The target is the catalytic subunit of molybdopterin synthase from unclassified Desulfobacterales, an enzyme that helps build the molybdenum cofactor. The binder is a nanobody of 125 residues, and both chains are numbered sequentially. Nothing here has been tested at the bench: the structures and every effect on binding come from a model.

Target sequence: MDPASMIHAIKQDPRYPECGMILCHNGVVRGRSLSGRPVSALDVKVDRNRLEDILAEQRQRPGIIDIIADIREGLLQQGEDIMVVVIAGSTRKKALPVLSEVIDRIKKEVVNETEYFG

Starting binder sequence: EVQLVESGGGLVEAGGSLRLSCVASGLTDSISAMAWFRQVPGQEREFVSHISRRGTYTYYADSVKGRFTISRDNAKNAMYLQMNELKPDDTAVYYCAASVVPGRGLSLSFLYSFWGQGTQVTVSS

Predicted starting complex, target first:
């Protein structure tokens, strides 16, 4: 599901009047690893139960209306989307730290990535 | 792919009760939220209720709150809708829906990737 569709879903939610901002993270397969090696593909495995637990926990933080996430699984080519995470929040001050933590926890605890080079 | 099959529809008198069931098959590990929608011919599909993957979060349209109860049994890959105090206005085709996208209380049909064929509920006065 693309970022525009997920943002549209937030705007149609009955809770939207409480929303002061929508934040979106769109992770994609880089052409080079963090060490600089050319990446040809990325294999992604997703722990769906852990994702649900993290999002449920983070939704309880002050000023968070909802968090929705779509993470692709399987073999992805350079330039393809890995994930889209959207946060609806009351203010920027409350929502930005939550997005940062959600992404960090997804990368550490939810996804397992294997890079293929050359 | 996921297949959803509804059952339990029928004719019931106003004030009565009915229990709908939805059984999922196929690649069910990908399912996150499940929901019930309903549709009257000539009208847009209407959100009824939503339940999270673990069954711990539920959300109801105002028109059914207090009368309908959604539940889920992941061991059976099943979802249920207990409908009490039925009214003629509840007459519709009821659809089971499933999503791969976790969210809380989202009522938009395009968030749901898989749909059943529907089951008719008719409430007579």
């Amino acid at each position: 599901m693309d970022p525009a569709s997920m943002i549209h879903a937030i705007k149609q939610d009955p809770r939207y009047p409480e929303c002061g901002m929508i934040l979106c993270h769109n992770g994609v397969v880089r052409g080079r690893s963090l060490s600089g090696r050319p990446v040809s593909a990325l294999d992604v495995k997703v722990d769906r139960n852990r994702l649900e637990d993290i999002l449920a926990e983070q939704r309880q933080r002050p000023g968070i209306i909802d968090i929705i996430a779509d993470i692709r699984e399987g073999l992805l080519q350079q330039g393809e989307d890995i994930m889209v995470v959207v946060i609806a929040g009351s203010t920027r001050k409350k929502a930005l730290p939550v997005l940062s933590e959600v992404i960090d926890r997804i990368k550490k605890e939810v996804v397992n990535e294997t890079e293929y080079f050359g | 792919e996921v297949q959803l099959v509804e059952s339990g529809g029928g004719l019931v008198e106003a004030g009565g009760s009915l229990r709908l069931s939805c059984v999922a098959s196929g690649l069910t590990d990908s399912i996150s939220a499940m929901a019930w929608f309903r549709q009257v011919p000539g009208q847009e599909r209407e959100f009824v209720s939503h339940i999270s993957r673990r069954g711990t979060y539920t959300y109801y349209a105002d028109s059914v709150k207090g009368r309908f109860t959604i539940s889920r049994d992941n061991a059976k890959n099943a979802m249920y809708l207990q409908m009490n105090e039925l009214k003629p206005d509840d007459t519709a085709v009821y659809y089971c829906a499933a999503s791969v996208v976790p969210g809380r209380g989202l009522s938009l049909s395009f968030l749901y990737s898989f749909w059943g064929q529907g089951t008719q509920v008719t409430v007579s006065s």

In the modelled complex, all three of the binder's variable loops (CDRs) face the target. From CDR1, Ser32 hydrogen-bonds to the target's Glu52. From CDR2, Arg53 lies against Arg48 and Glu52 and hydrogen-bonds to Asn49, while Arg54 forms a salt bridge with Asp53. These target residues share one helical stretch.

CDR3 does the rest. Its Val101 and Pro102 cover Ile68, Asp70 and Leu55, and Arg104 reaches the backbone of Ile65 and also Asp66. Further along, Leu108, Phe110 and Leu111 rest on Met1, Ser5, His8, Ala9 and Gln12, near the target's N-terminus. This starting design is the first incumbent.

## Candidate 1: L108Q

Problem: Position 108 is in the binder's CDR3. In a hypothetical where the incumbent acquires L108Q, trading a greasy side chain for a polar one, which direction would binding move?

Solution: Upward, most likely; the prediction favors the swap, and it is carried forward. Leu108 touches the target's Ala9 and Gln12, whereas Gln108 keeps only Gln12. One contact is lost, so the gain probably comes from polarity: an amide side chain is a more natural neighbor for Gln12 than a hydrocarbon is.

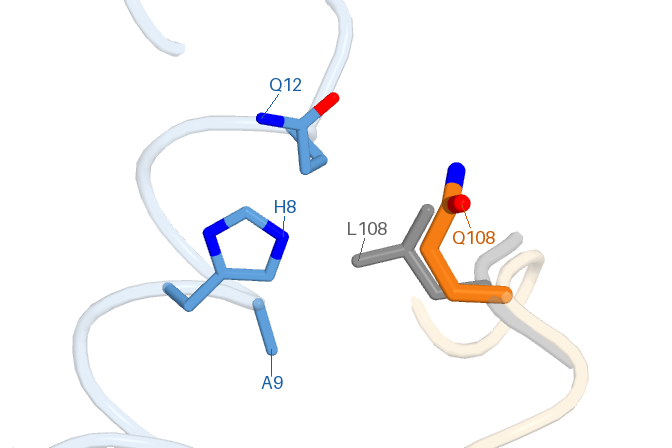
L108Q in close-up, with the old side chain in gray, the new one in orange and the target's His8, Ala9 and Gln12 in blue. These views use one predicted model apiece and draw its polar contacts as dashes; the text goes by what most predictions agree on, which may be fewer bonds.

## Candidate 2: F110Y

Problem: Two residues along in CDR3, F110Y keeps the aromatic ring and adds a hydroxyl. Is it a gain-of-affinity substitution?

Solution: No, it is predicted to reduce affinity, and the incumbent stays. Phe110 nestles against the target's Ser5, His8 and Ala9. Tyr110 stays against Ser5 and His8, and its side chain hydrogen-bonds to the backbone of Ser5 and Ala9. Even so, the new bonds don't seem to repay the cost of placing a polar group where a purely nonpolar ring sat.

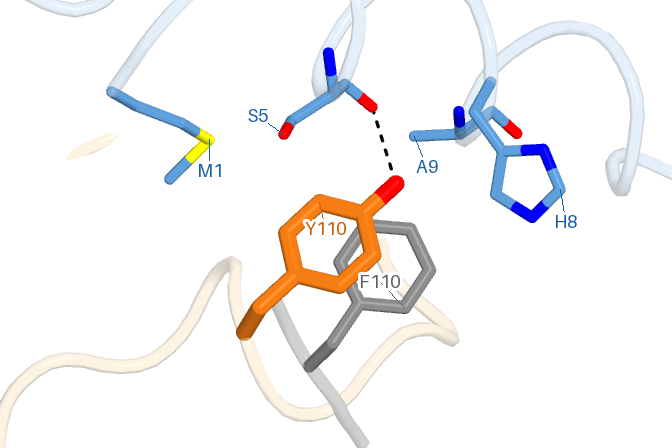
F110Y in close-up, with the target's Met1, Ser5, His8 and Ala9.

## Candidate 3: R53I with V101I

Problem: This candidate makes two swaps at once, R53I in CDR2 and V101I in CDR3. Give a verdict on the pair: tighter, looser, or same binding?

Solution: Looser, by prediction, so neither is kept. In the incumbent, Arg53 lies along the target's Arg48 and Glu52 and hydrogen-bonds to Asn49, and Val101 touches Asp70. The model doesn't settle on a placement for the new pair, so there are no new contacts to compare. Isoleucine at 53 does give up a positive charge beside Glu52, a plausible cost, but the two swaps can't be judged separately.

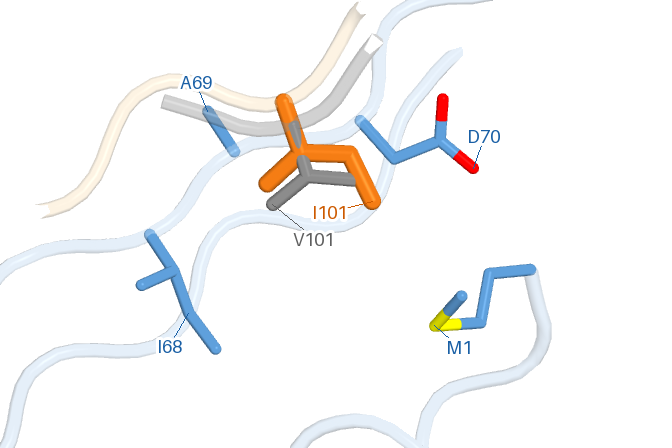
V101I in close-up, with the target's Met1, Ile68, Ala69 and Asp70.

## Candidate 4: R53M

Problem: Now position 53 changes alone. In a hypothetical where the incumbent acquires R53M, swapping a charged side chain for a long, flexible, uncharged one, which direction would binding move?

Solution: Downward, most likely, and the incumbent stands. Again the model can't place the changed design reliably. What is at stake is clear from Arg53 itself, which contacts Arg48 and Glu52 and hydrogen-bonds to Asn49. Methionine has length but no charge, and its side chain is a poor hydrogen-bonding partner, so the loss probably reflects arginine's polar chemistry.

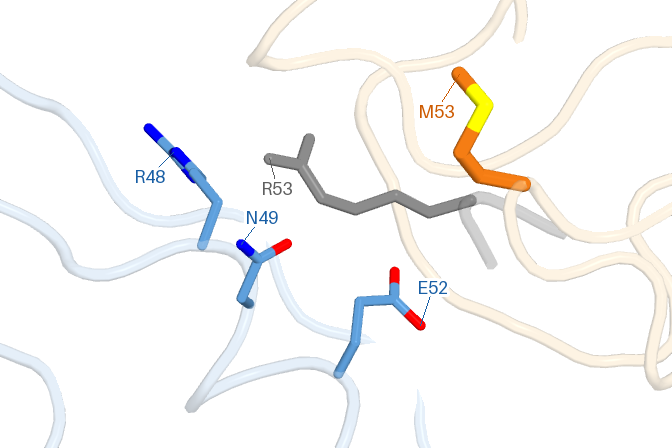
R53M in close-up, with the target's Arg48, Asn49 and Glu52.

## Candidate 5: R53G with L111E

Problem: R53G removes the CDR2 side chain altogether, and L111E puts a negative charge near the end of CDR3. Is this pair a gain-of-affinity substitution?

Solution: No, it is predicted to reduce affinity, and by a large margin. Arg53 has the contacts already described, and Leu111 rests on the target's Met1 and Ala9. No dependable placement emerges for the new pair. A likely reason is that one swap strips out a polar anchor while the other sets a charge against nonpolar neighbors, though how the damage divides is unknown.

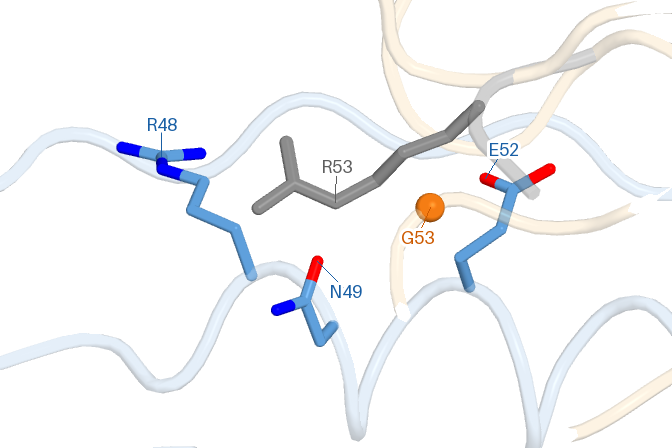
R53G in close-up, with the target's Arg48, Asn49 and Glu52.

## Candidate 6: S30L with V101L

Problem: S30L enlarges a CDR1 residue at the rim of the interface, and V101L lengthens a nonpolar side chain in CDR3. Give a verdict on the pair: tighter, looser, or same?

Solution: Tighter, the model predicts, and both swaps join the incumbent. Residue 30 has only a glancing contact with the target's Arg48, before and after. At 101 the change is plainer: Val101 touches Asp70, while Leu101 reaches Met1 and Ile68 as well. The backbone of Pro102 also gains a hydrogen bond to Arg59. The extra nonpolar reach of Leu101 is the likelier source of the gain, but the two were not tried apart.

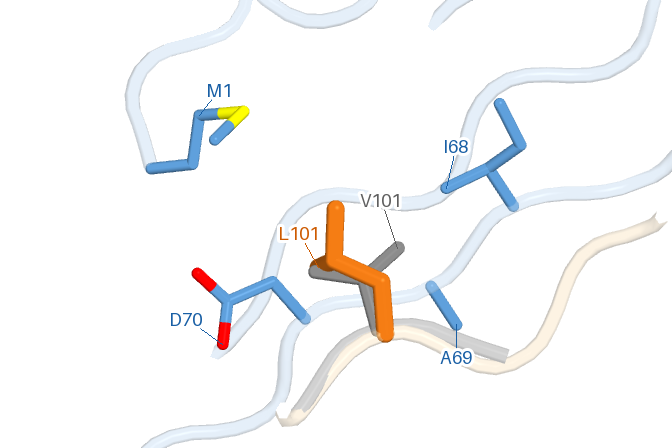
V101L in close-up, with the target's Met1, Ile68, Ala69 and Asp70.

## Candidate 7: D29N with S52D

Problem: D29N removes a negative charge from CDR1, and S52D adds one in CDR2. In a hypothetical where the incumbent acquires both, which direction would binding move?

Solution: Downward, most likely, so both are dropped. Residue 29 merely grazes the target's Arg48 either way. Ser52 lightly meets Glu52, and Asp52 holds no steady contact. Elsewhere, Tyr59 gains Pro14, but the backbone of Gly105 loses its hydrogen bond to Asp66. An acidic side chain near Glu52 would be expected to suffer repulsion, which may be part of the answer.

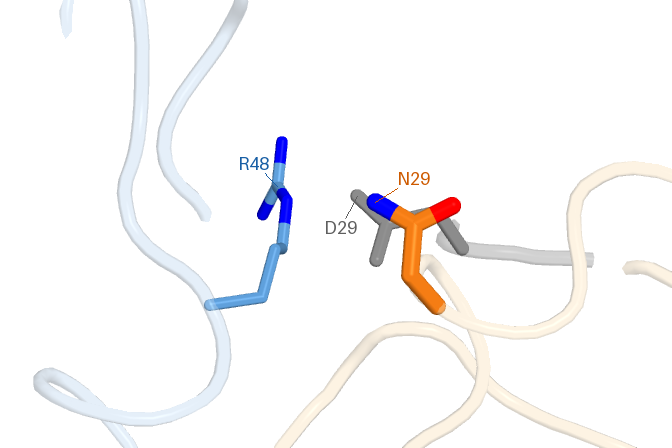
D29N in close-up, with the target's Arg48.

## Candidate 8: P102V

Problem: In CDR3, P102V replaces a rigid ring with a branched nonpolar side chain. Is it a gain-of-affinity substitution?

Solution: Yes, affinity is predicted to improve, and Val102 is carried forward. Pro102 covers the target's Leu51, Leu55 and Ala69, with a backbone hydrogen bond to Arg59. Val102 stays on Leu51 and Leu55, adds Glu52, and pairs backbone to backbone with Ala69.

The CDRs resettle too. Ser32 loses its hydrogen bond to Glu52, while Ser52 and the backbones of Arg53 and Arg54 gain bonds to that same residue. A likely reason for the gain is that valine keeps the nonpolar cover without proline's constraint on the backbone.

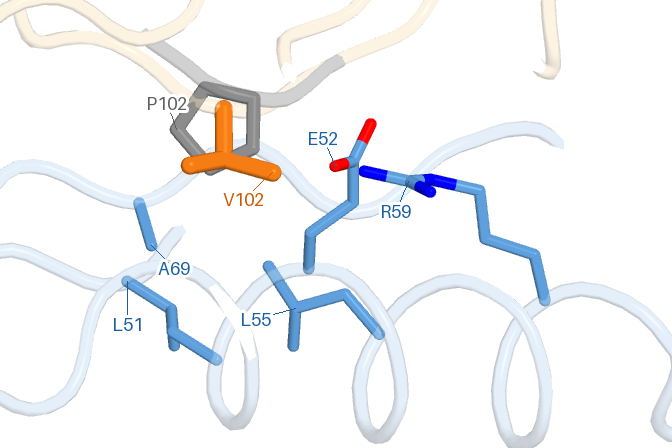
P102V in close-up, with the target's Leu51, Glu52, Leu55, Arg59 and Ala69.

## Candidate 9: V100D

Problem: V100D puts an acidic side chain at the start of the CDR3 contact region. Give a verdict: tighter, looser, or same binding?

Solution: Looser, according to the model, and the incumbent holds. Val100 only skims the target's Arg48, Ala69 and Asp70, but Asp100 ends up close to Asp70, negative beside negative. Arg104 gains a hydrogen bond to the backbone of Ile65, which evidently doesn't compensate. Charge repulsion is the probable cause.

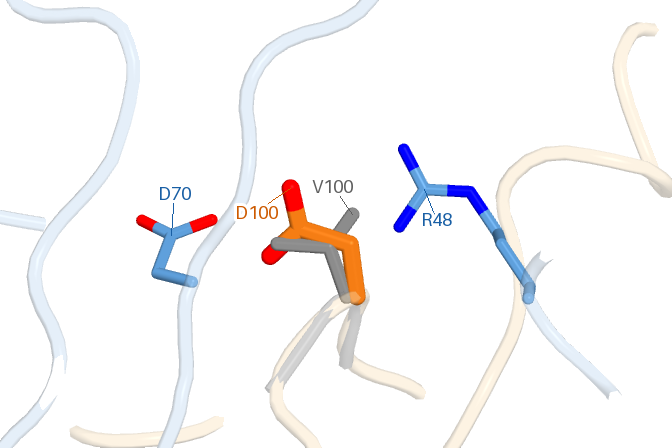
V100D in close-up, with the target's Arg48 and Asp70.

## Candidate 10: R53N with G103R

Problem: R53N shortens the CDR2 arginine to a neutral polar residue, while G103R places a long positive side chain in CDR3. In a hypothetical where the incumbent acquires both, which direction would binding move?

Solution: Downward, most likely, despite some attractive new contacts. Arg103 forms salt bridges with the target's Asp13 and Asp66 and covers Ile68, where Gly103 had made only slight contact. But it also sits near Arg15, a like charge. Asn53 keeps the hydrogen bond to Asn49 and loses both Arg48 and the backbone bond to Glu52. The shorter residue at 53 may be what costs most, but the pairing leaves that open.

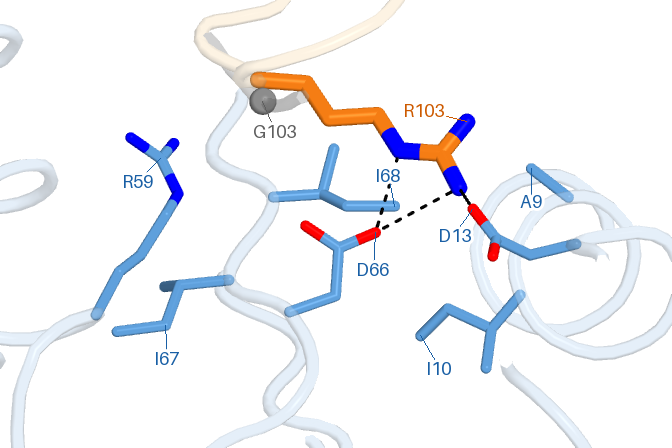
G103R in close-up, with the target's Ala9, Ile10, Asp13, Arg59, Asp66, Ile67 and Ile68.

## Candidate 11: G103S with F110S

Problem: Two CDR3 residues become serine: G103S adds a small polar group, and F110S removes an aromatic ring. Is the pair a gain-of-affinity substitution?

Solution: No, it is predicted to reduce affinity, and heavily. Ser103 does gain a hydrogen bond to the target's Asp66 and contact with Ile68. Ser110, however, gives up Ser5, His8 and Ala9 and is left with a faint touch on Met1. The backbones of Arg104 and Gly105 also lose their hydrogen bonds to Asp66. Losing the large nonpolar ring is the likeliest culprit, though G103S is not cleared.

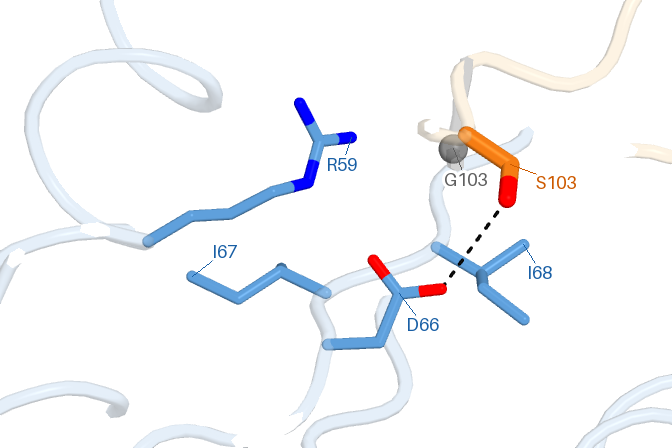
G103S in close-up, with the target's Arg59, Asp66, Ile67 and Ile68.

## Candidate 12: L30I

Problem: In CDR1, L30I exchanges one nonpolar side chain for another of the same size. Give a verdict: tighter, looser, or same?

Solution: About the same, by prediction, so the incumbent remains. Leu30 brushes the target's Arg48 and Glu73, and Ile30 brushes Arg48 alone. With so little contact at stake, a change of shape here probably has little to act on.

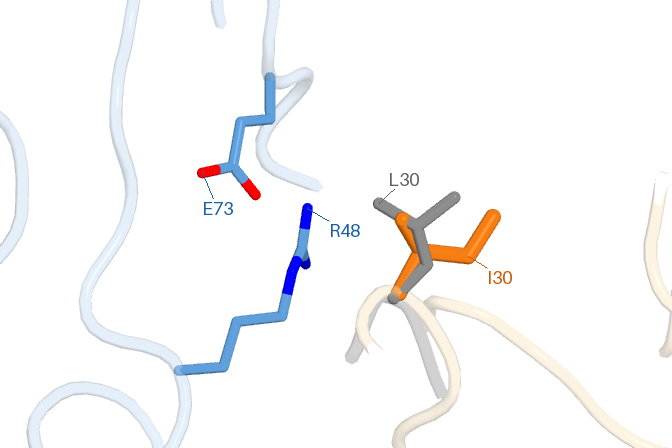
L30I in close-up, with the target's Arg48 and Glu73.

## Candidate 13: F110I

Problem: Back at 110, F110I stays nonpolar but gives up the aromatic ring. In a hypothetical where the incumbent acquires it, which direction would binding move?

Solution: Downward, most likely, and Phe110 stays. Phe110 is set against the target's Ser5, His8 and Ala9, while Ile110 manages only light contact with Met1 and Ser5. Leu101 picks up Met6 and Gln108 picks up Ala9, but the backbone of Gly105 loses Asp66. Being nonpolar is apparently not enough here; the ring's size and breadth seem to matter.

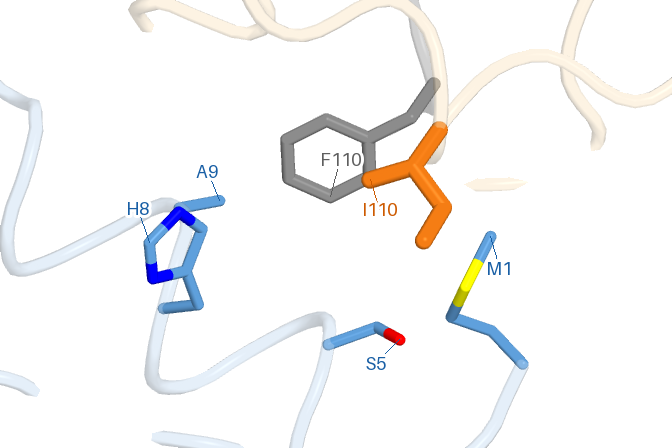
F110I in close-up, with the target's Met1, Ser5, His8 and Ala9.

## Candidate 14: R54K with V102I

Problem: Both swaps are conservative. R54K keeps the positive charge in CDR2, and V102I adds a little nonpolar bulk in CDR3. Is the pair a gain-of-affinity substitution?

Solution: No, predicted affinity is about unchanged, so neither is adopted. Lys54 keeps the salt bridge with the target's Asp53 and the backbone hydrogen bond to Glu52. Ile102 still covers Leu51, Glu52 and Leu55 and still pairs with the backbone of Ala69. Like replaces like, which is probably why little moves, although two small opposing effects could also cancel.

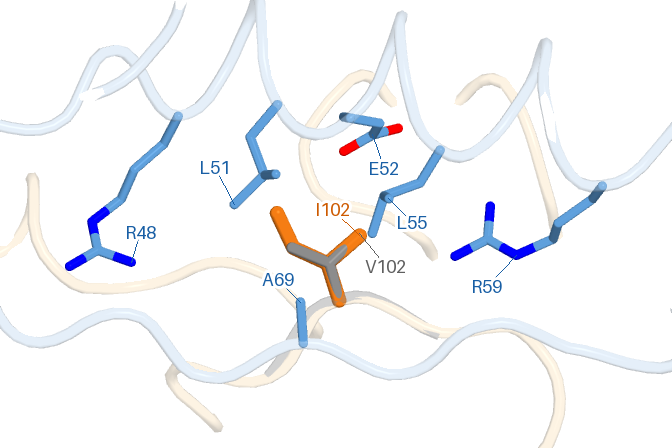
V102I in close-up, with the target's Arg48, Leu51, Glu52, Leu55, Arg59 and Ala69.

## Candidate 15: G105S

Problem: G105S gives a bare CDR3 position a small hydroxyl side chain. Give a verdict: tighter, looser, or same binding?

Solution: Tighter, the model predicts, and Ser105 enters the incumbent. Gly105 offers only a backbone hydrogen bond to the target's Asp66. Ser105 keeps it, and its side chain adds hydrogen bonds to Asp13 and Asp66. A small polar group beside two acidic residues is a sensible match, and probably the source of the gain.

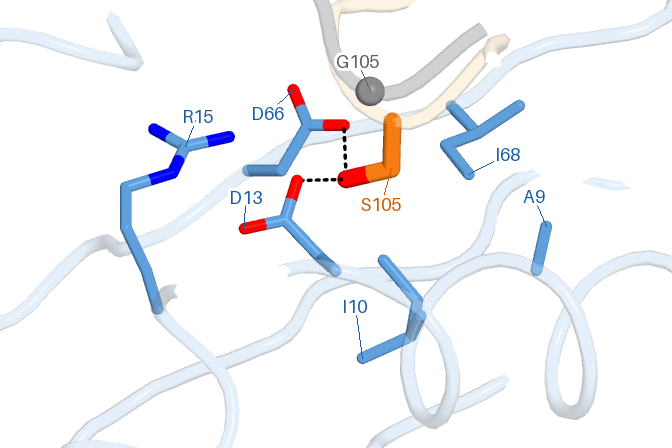
G105S in close-up, with the target's Ala9, Ile10, Asp13, Arg15, Asp66 and Ile68.

## Candidate 16: L101F

Problem: L101F swaps the nonpolar CDR3 leucine for a bulkier aromatic. In a hypothetical where the incumbent acquires it, which direction would binding move?

Solution: Downward, most likely, so Leu101 stays. Leu101 touches the target's Met1 and Asp70. Phe101 keeps Asp70, loses Met1, and gains Met6 and Ile68. Counting neighbors would not predict a loss, so the contacts don't explain this one. The larger ring may simply fit less comfortably.

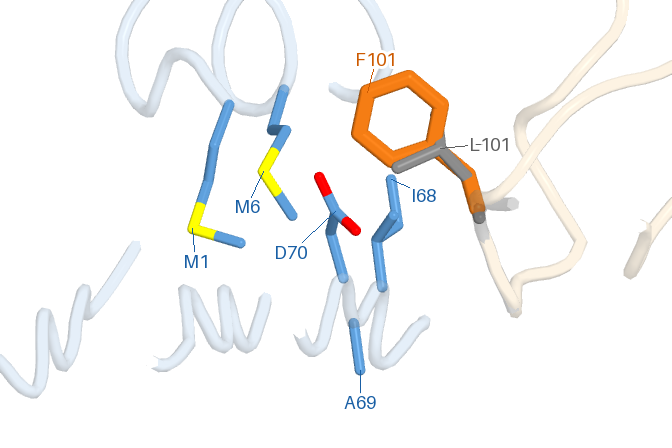
L101F in close-up, with the target's Met1, Met6, Ile68, Ala69 and Asp70.

## The final design and its lessons

The last incumbent is the overall best. It carries S30L, V101L, P102V, G105S and L108Q, and it is predicted to bind far better than the starting design.

Final binder sequence: EVQLVESGGGLVEAGGSLRLSCVASGLTDLISAMAWFRQVPGQEREFVSHISRRGTYTYYADSVKGRFTISRDNAKNAMYLQMNELKPDDTAVYYCAASVLVGRSLSQSFLYSFWGQGTQVTVSS

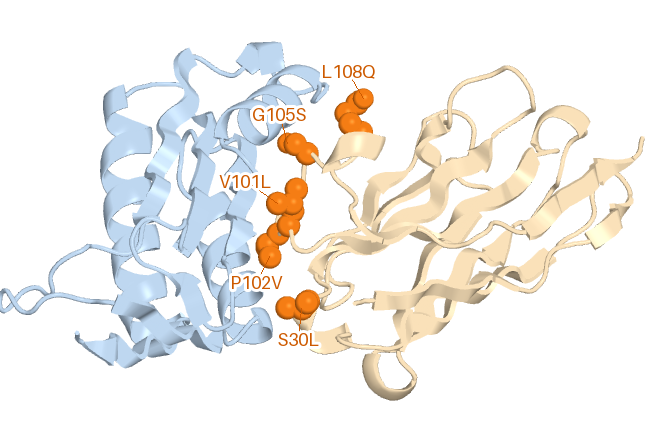
The whole final complex, with the target in pale blue, the binder in pale orange and the side chains that differ from the start as orange spheres.

What does this target want from a binder? By these predictions, it wants a nonpolar core in CDR3 with well-placed polar contacts around it. Position 110 calls for phenylalanine: tyrosine and isoleucine both lose ground, and serine does so heavily in a pair. Position 101 favors a mid-sized nonpolar residue, with leucine preferred to phenylalanine. Position 102 does well with valine, and isoleucine looks tolerable. Leu111 probably belongs in this core too, though its only test came alongside another swap.

Around that core, serine at 105 suits Asp13 and Asp66, and glutamine at 108 suits Gln12. In CDR2, arginine is favored at 53, where no replacement helps, alone or paired. Position 54 seems to need a positive charge, which lysine may also supply. Position 30 is on the rim, and leucine and isoleucine appear interchangeable there.

The predictions favor avoiding acidic side chains near Asp70, and probably near Glu52 as well. They also advise against trusting a new hydrogen bond or salt bridge on sight: F110Y and the pair containing G103R both gain such contacts and are still expected to bind less well.